Designing a minibinder for a MerR family regulator

The target, a MerR family transcriptional regulator from Actinomycetes (possibly just one domain of it): MPLARIDALLHAQPAEFAAAVTGIDAALQRKIDQLTEYRRRITDLAGGESLVLPPDVVAILNRMRSLGVSERRVRLERDAWILMQALDPHVMPQRIREKNAGLDDPETMRLYLACDQSVDWDPHDPRLDRLIDDLDAWEIQHERDNNRAGHLKLVSSRISEASPAWQRIVDALAHRAKQRRPAGHDNAPPP

The starting binder, 64 residues long: SRAERALRALVDLLNFLKEYPDGDPDGDDESFKEAFEEHVDALEENGVSSRYISELLMSYFFWR

Structure prediction before any mutation:
């Protein structure tokens, strides 16, 4: 994607996004232009997110920066929060609590940072073996593998074009999770 | 504009995923898979890169 197209996606301000969700008309374009100008000014002041996101979310984004998360990842996170606020504002308090709990946990953050760094690794990079082991152990400890098998298969079909390393991670985690489940098990645990 | 269409396509994808919280756990629902791919195609047609889409989906399901 050209830089101009990537920048256009990053221009998607919460207020602009909310307008697009509720309808598309000529007034939307004028809001886009105004918010683009605002974004530039506020970005120069090191905090364009504060205009349209709750203070608690802005604090999350700043904390991610201080913990060493790449600016690419932080901008993607910002975009995800903007979407969530527009689509599902009622879940925001819970999602904020969950994110802060993850940021508070050094092991969770170590794994998050490793995943962020791995996006461009060669899929045969031996560091992926260790990362997969650590993620699998983390998922077992947090009992997360039961919630995502169906969506992981879908994401896996798309990941190969963007990050072969991430495809390897997702496929390996799905494989290990499946091997832990008893044969023939669907909805209920075996006796 | 193209940016507006991309935002609408993102909203549509996320709403689709919310309506199917289990997705396709057995990997054999062709109607679900086709609908998912139509949403992804709409994003790509409006200039959203496969990498951005994959990272957003990973964030939604993995990294939240």
């Amino acid at each position: 994607m050209p830089l101009a197209r990537i920048d256009a996606l990053l221009h998607a301000q919460p207020a602009e996004f909310a307008a697009a969700v509720t309808g598309i008309d000529a007034a939307l374009q004028r809001k886009i232009d105004q918010l683009t100008e605002y974004r530039r000014r506020i970005t120069d002041l090191a905090g364009g997110e504060s205009l349209v996101l709750p203070p608690d979310v802005v604090a999350i984004l700043n904390r991610m920066r201080s913990l060493g998360v790449s600016e690419r990842r932080v901008r993607l996170e910002r975009d995800a929060w903007i979407l969530m606020q527009a689509l599902d504002p009622h879940v925001m308090p819970q999602r904020i609590r969950e994110k802060n709990a993850g940021l508070d946990d050094p092991e969770t953050m170590r794994l998050y940072l490793a995943c962020d760094q791995s996006v461009d690794w060669d899929p045969h990079d031996p560091r992926l073996d260790r990362l997969i082991d650590d993620l699998d152990a983390w998922e077992i400890q947090h009992e997360r593998d039961n919630n995502r098998a169906g969506h992981l298969k879908l994401v896996s079909s798309r990941i190969s074009e963007a990050s072969p390393a991430w495809q390897r991670i997702v496929d390996a985690l799905a494989h290990r999770a499946k091997q832990r489940r008893p044969a023939g098990h669907d909805n209920a645990p075996p006796p | 504009s193209r940016a507006e269409r991309a935002l609408r396509a993102l909203v549509d994808l996320l709403n689709f995923l919310k309506e199917y919280p289990d997705g396709d756990p057995d990997g054999d629902d062709e109607s679900f898979k086709e609908a998912f791919e139509e949403h992804v195609d709409a994003l790509e047609e409006n200039g959203v890169s496969s990498r951005y889409i994959s990272e957003l989906l990973m964030s939604y399901f993995f990294w939240r």

The site is mostly helical. It mixes hydrophobic target residues, such as L76, L83, L87 and W166, with charged ones, such as R72, E77 and R158. The binder meets it with three helices and a long loop after the first. All structures and binding effects here come from prediction, with no laboratory measurement behind them. Each round edits the baseline, the best design so far.

1. L14->G and L17->Y change the binder's first helix, where L14 rests against the target's L83 and L87, and L17 grazes its H151. The pair ties with the baseline in silico and is dropped. Glycine gives up most of the leucine's contact, while tyrosine settles against H151, so a loss and a gain may cancel.

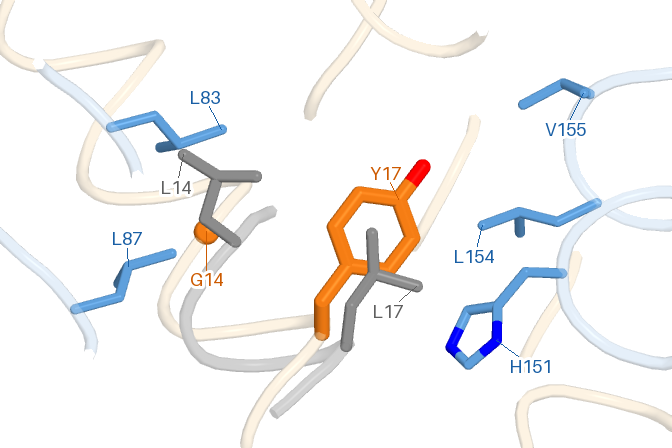
L14->G and L17->Y near the target's L83, L87 and H151, with old side chains in gray, new ones in orange and target residues in blue. Throughout, dashed lines are the polar contacts of just the one model drawn; the text goes by what most predictions agree on, which may be fewer bonds.

2. E44->Y and E55->Q replace two acids. In the second helix, E44 forms a salt bridge with the target's R158. In the third, E55 pairs with the target's R72 and lies against L76 and W166. This design underperforms in silico and is discarded. The model cannot place it reliably, so its contacts are unknown. Removing two partners for arginines is a plausible cause, though either edit could be responsible.

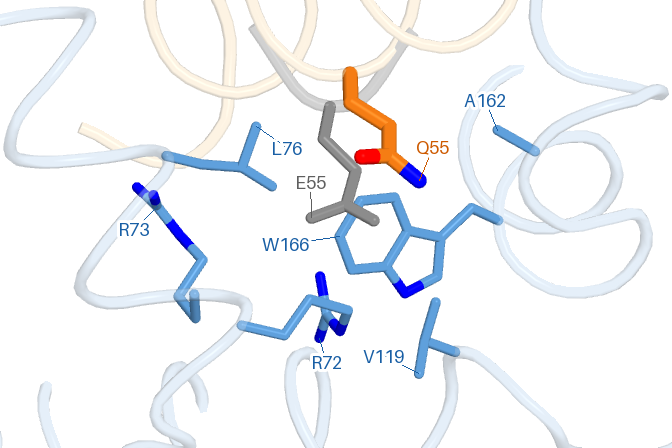
E55->Q among the target's R72, L76 and W166.

3. K18->V replaces a first-helix lysine that bridges to the target's D88, and P21->S replaces a loop proline that brushes its H151. The result is level in silico, and the baseline stays. V18 finds no lasting partner, S21 still brushes H151, and the binder shifts, trading several nearby contacts. The D88 bridge appears dispensable, at least in this combination.

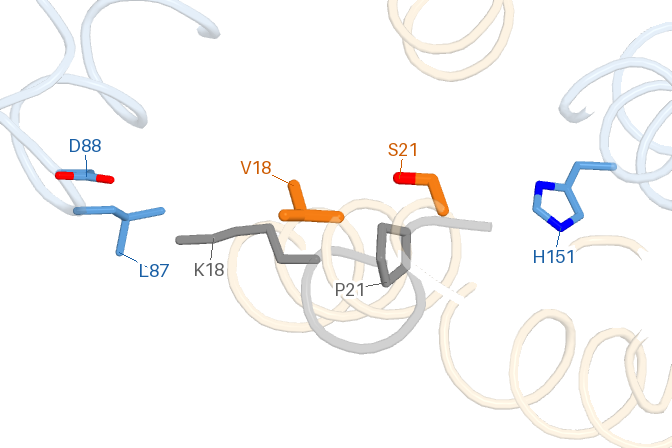
K18->V and P21->S beside the target's L87, D88 and H151.

4. D41->R reverses a charge in the second helix, at a residue that only skims the target's R158. Predicted binding is about the same, so D41 remains. The arginine makes no consistent contact, suggesting that this position is too peripheral for its charge to matter.

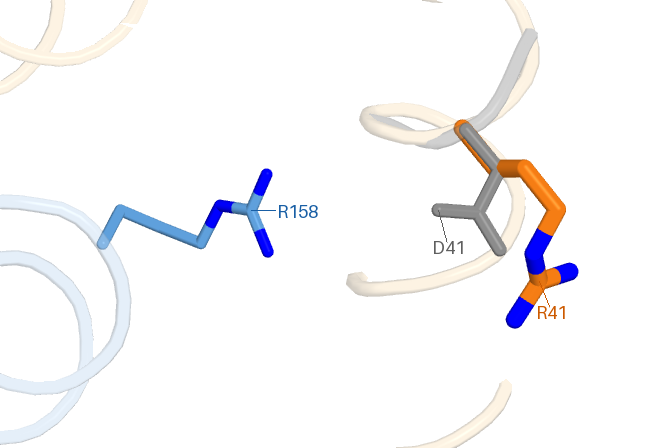
D41->R near the target's R158.

5. V11->I enlarges a first-helix residue that touches the target's L87, while D41->S neutralizes the acid near its R158. In silico it is a draw, and neither edit is kept. I11 holds L87 and also reaches the target's L35, while S41 has no regular partner. The added hydrophobic contact brings no evident benefit.

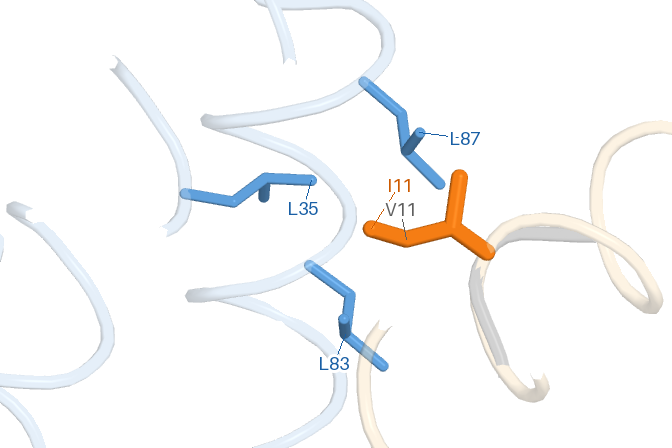
V11->I by the target's L35, L83 and L87, with the old binder laid onto the new pose.

6. P25->V and D26->G alter the long loop. Both original residues lightly touch the target's K153, and P25 also grazes G150. The variant matches the baseline in silico and is set aside. Neither replacement stays in contact, and those faint interactions were probably worth little.

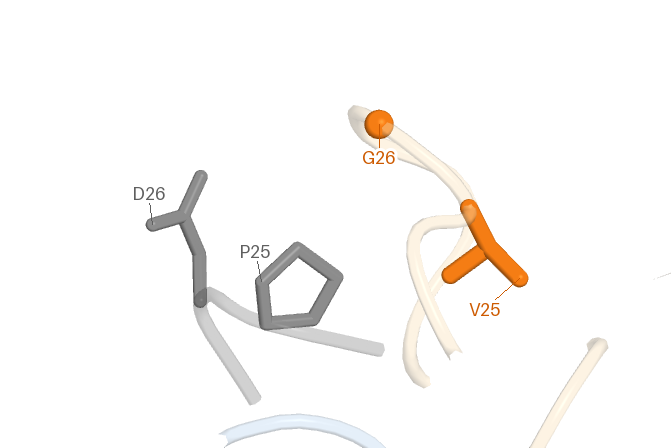
P25->V and D26->G, with the old binder laid onto the new pose and no target residue close enough to draw.

7. D22->N and G27->N put amides in the same loop, where D22 skims the target's G150 and H151, and G27 its K153. The prediction hardly moves, so the baseline stands. N22 brushes the target's N147 and H151, and N27 makes no stable contact, which fits a loop at the margin of the site.

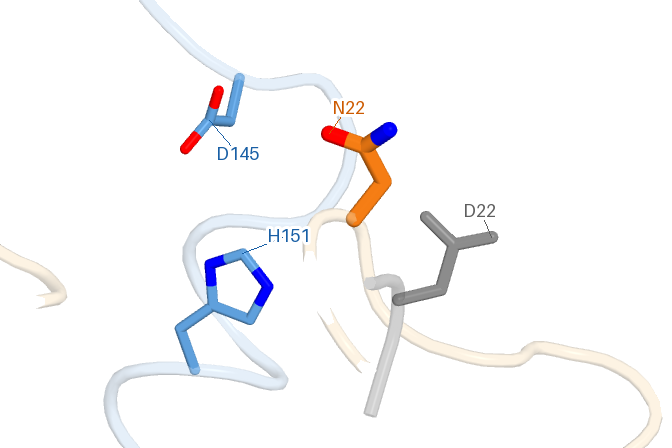
D22->N near the target's D145 and H151.

8. L7->F and M58->Y introduce two aromatic rings. L7, in the first helix, has no lasting target contact, whereas M58, in the third, nestles among the target's V155, I159, W166 and V170. The pair outperforms in silico and becomes the baseline. F7 reaches the target's I82, L83 and A86, while Y58 has no persistent contact in this model. The binder's F62 and W63 also gain contacts, with the target's E139 and W138 respectively. A larger ring reaching an unused hydrophobic patch is an appealing explanation, but the two edits are never tested apart.

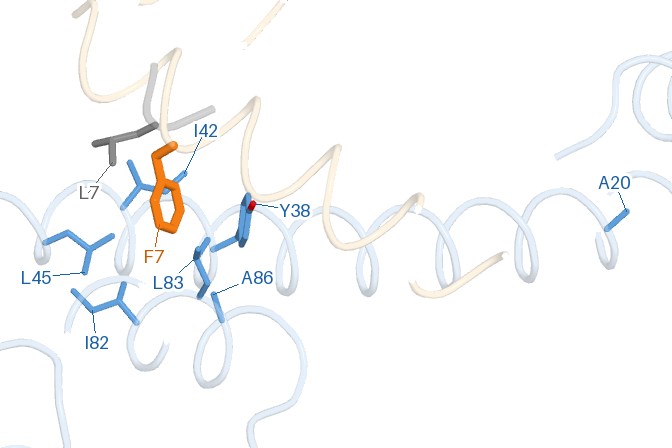
L7->F among the target's I42, L45, I82, L83 and A86.

9. E44->R reverses the acid paired with the target's R158. Y52->M replaces a third-helix tyrosine that leans on the target's L76 and hydrogen bonds to D79. The design underperforms by a wide margin in silico and is dropped. No trustworthy binding arrangement emerges. Arginine could repel R158, and methionine lacks tyrosine's hydrogen-bonding hydroxyl, so either or both may be to blame.

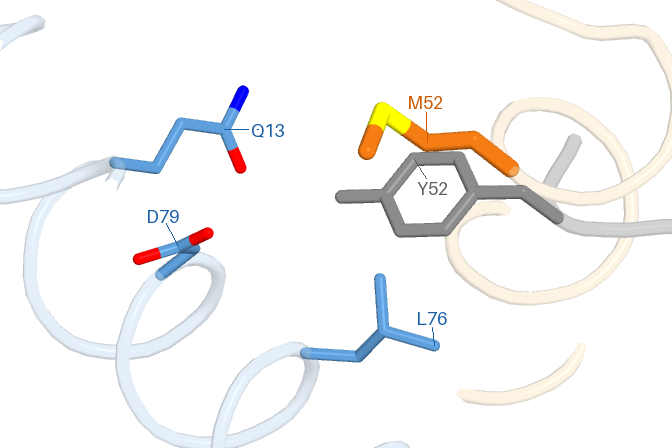
Y52->M beside the target's L76 and D79.

10. E37->K reverses another second-helix acid that bridges to the target's R158. It comes out even in silico and is not retained. K37 has no steady partner, and the binder's F62 loses a backbone hydrogen bond to the target's R144. The E37 bridge seems to add little, perhaps because E44 is also available to pair with R158.

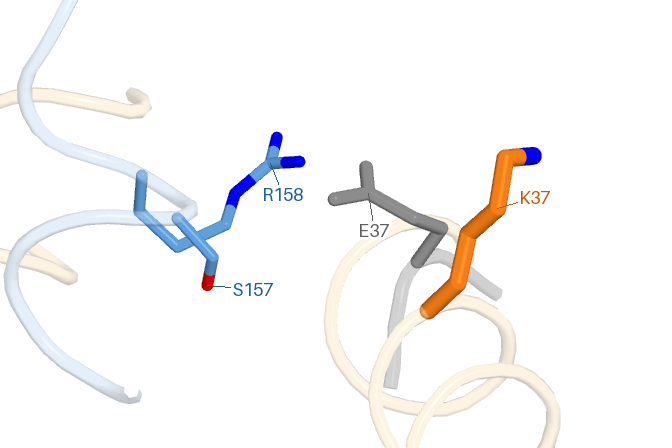
E37->K near the target's S157 and R158.

11. S59->T adds a methyl group in the third helix, where serine makes only slight contact with the target's R73 in the current baseline. This edit strongly outperforms in silico and is carried forward. T59 hydrogen bonds to R73 and fits against the target's E77. The methyl probably fills a small gap while holding the hydroxyl in a useful orientation.

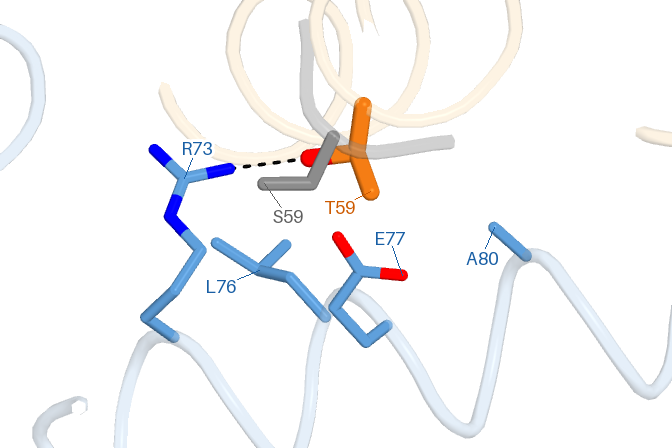
S59->T among the target's R73, L76, E77 and A80.

12. E37->D shortens the acid that pairs with the target's R158. Predicted binding is essentially unchanged, and E37 stays. Aspartate preserves the bridge, though the binder's F36 loses touch with R158. Since lysine is also tolerated, neither length nor charge seems critical here.

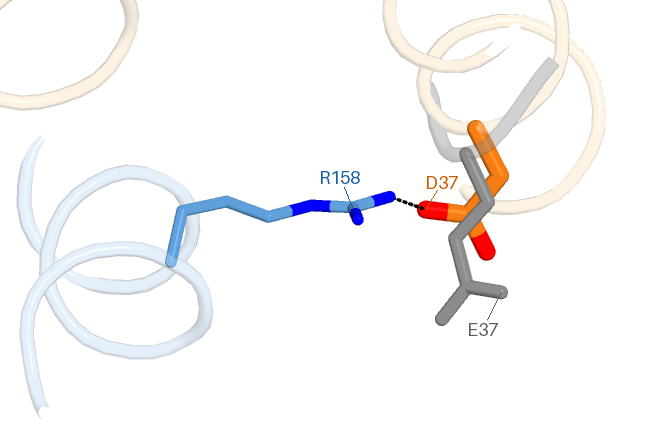
E37->D beside the target's R158.

13. F62->L shrinks a ring near the end of the third helix. F62 sits against the target's L135, E139 and L173, and its backbone hydrogen bonds to R144. The variant underperforms in silico, so phenylalanine stays. L62 manages only glancing contacts with the target's E139, R144, R148 and L173. Leucine is hydrophobic too, but it appears too small to fill this space.

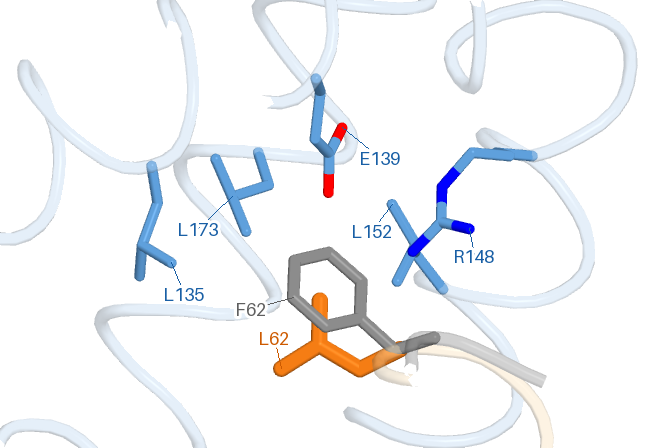
F62->L among the target's L135, E139, R148 and L173.

14. R51->E and R64->N remove two positive charges. R51, in the third helix, bridges to the target's D120 and touches A162, but lies close to R72. The terminal R64 bridges to the target's E77, touches W81 and M84, and bonds to R144 through its backbone, yet sits near R95 and K99. Together the edits outperform in silico, giving a new baseline. E51 rests against the target's S160, and N64 hydrogen bonds to E77 and K99 and, through its backbone, to R95. Relief from like-charge repulsion may outweigh the lost salt bridges, though neither edit can be credited alone.

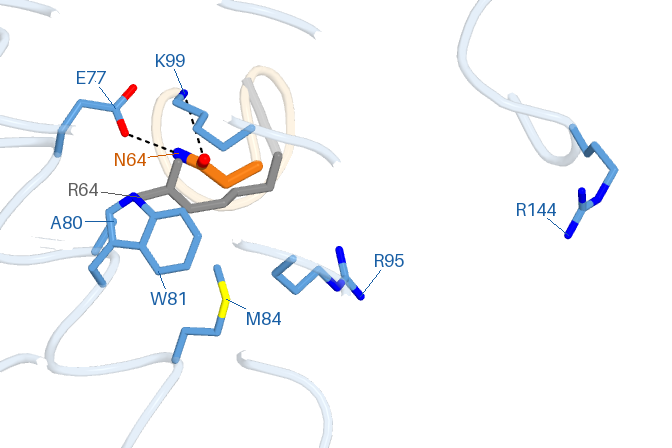
R64->N among the target's E77, W81, M84, R95 and K99.

15. P21->A changes the loop proline that grazes the target's N147 and H151. E55->Y replaces the acid that pairs with its R72 and lies against L76 and W166. In silico the design underperforms heavily, and it is discarded. A21 still brushes H151. Y55 keeps the L76 and W166 contacts, adds the target's V119, A162 and S163, and hydrogen bonds to the A162 backbone, but the R72 bridge is gone and the binder shifts. Lost charge pairing would fit both this round and round 2, although E55 is never edited alone.

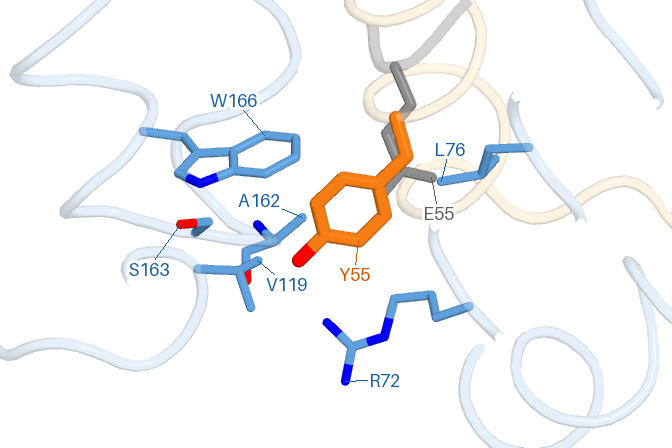
E55->Y among the target's R72, L76, V119, A162 and W166.

The best design overall comes from round 14 and carries L7->F, R51->E, M58->Y, S59->T and R64->N. It far outperforms the start in silico, with a confidently predicted interface: SRAERAFRALVDLLNFLKEYPDGDPDGDDESFKEAFEEHVDALEENGVSSEYISELLYTYFFWN

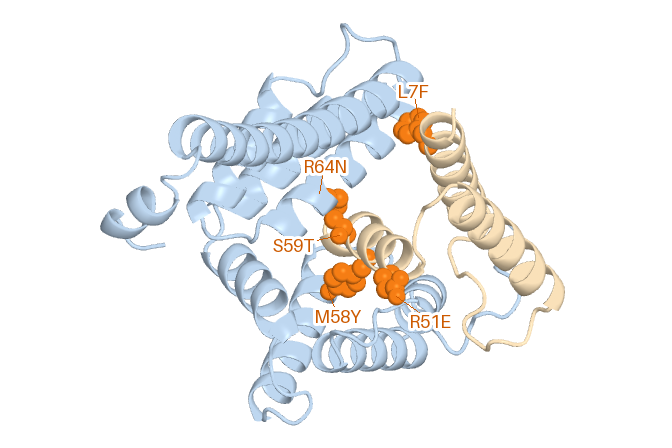
The whole final complex, with the target in pale blue, the binder in pale orange and side chains that differ from the start as orange spheres.

For this target, the predictions favor an interface carried mainly by the binder's third helix. The clearest evidence supports threonine at 59, between the target's R73 and E77, and a large ring at 62, against its L135, W138, E139 and L173. In the final model, the binder's W63 lies against the target's L111, Y112 and C115, and Y58 now contacts its L152, V155, W166 and V170. The first helix adds hydrophobic cover, with F7 reaching the target's I42, L45 and I82, and L10, V11 and L14 spanning its L83 and L87.

Paired edits suggest, less firmly, keeping the binder's E55 opposite the target's R72, Y52 beside its D79, and an acid at 44, although E44's bridge to R158 is not seen in the final model. They also favor glutamate at 51 and a neutral amide at 64. Binder positions 37 and 41 and the long loop tolerate the changes tried without gaining from them. The predictions argue against shrinking F62, placing positive charges beside the target's R72, R95 and K99, and giving up the E55 salt bridge for extra bulk.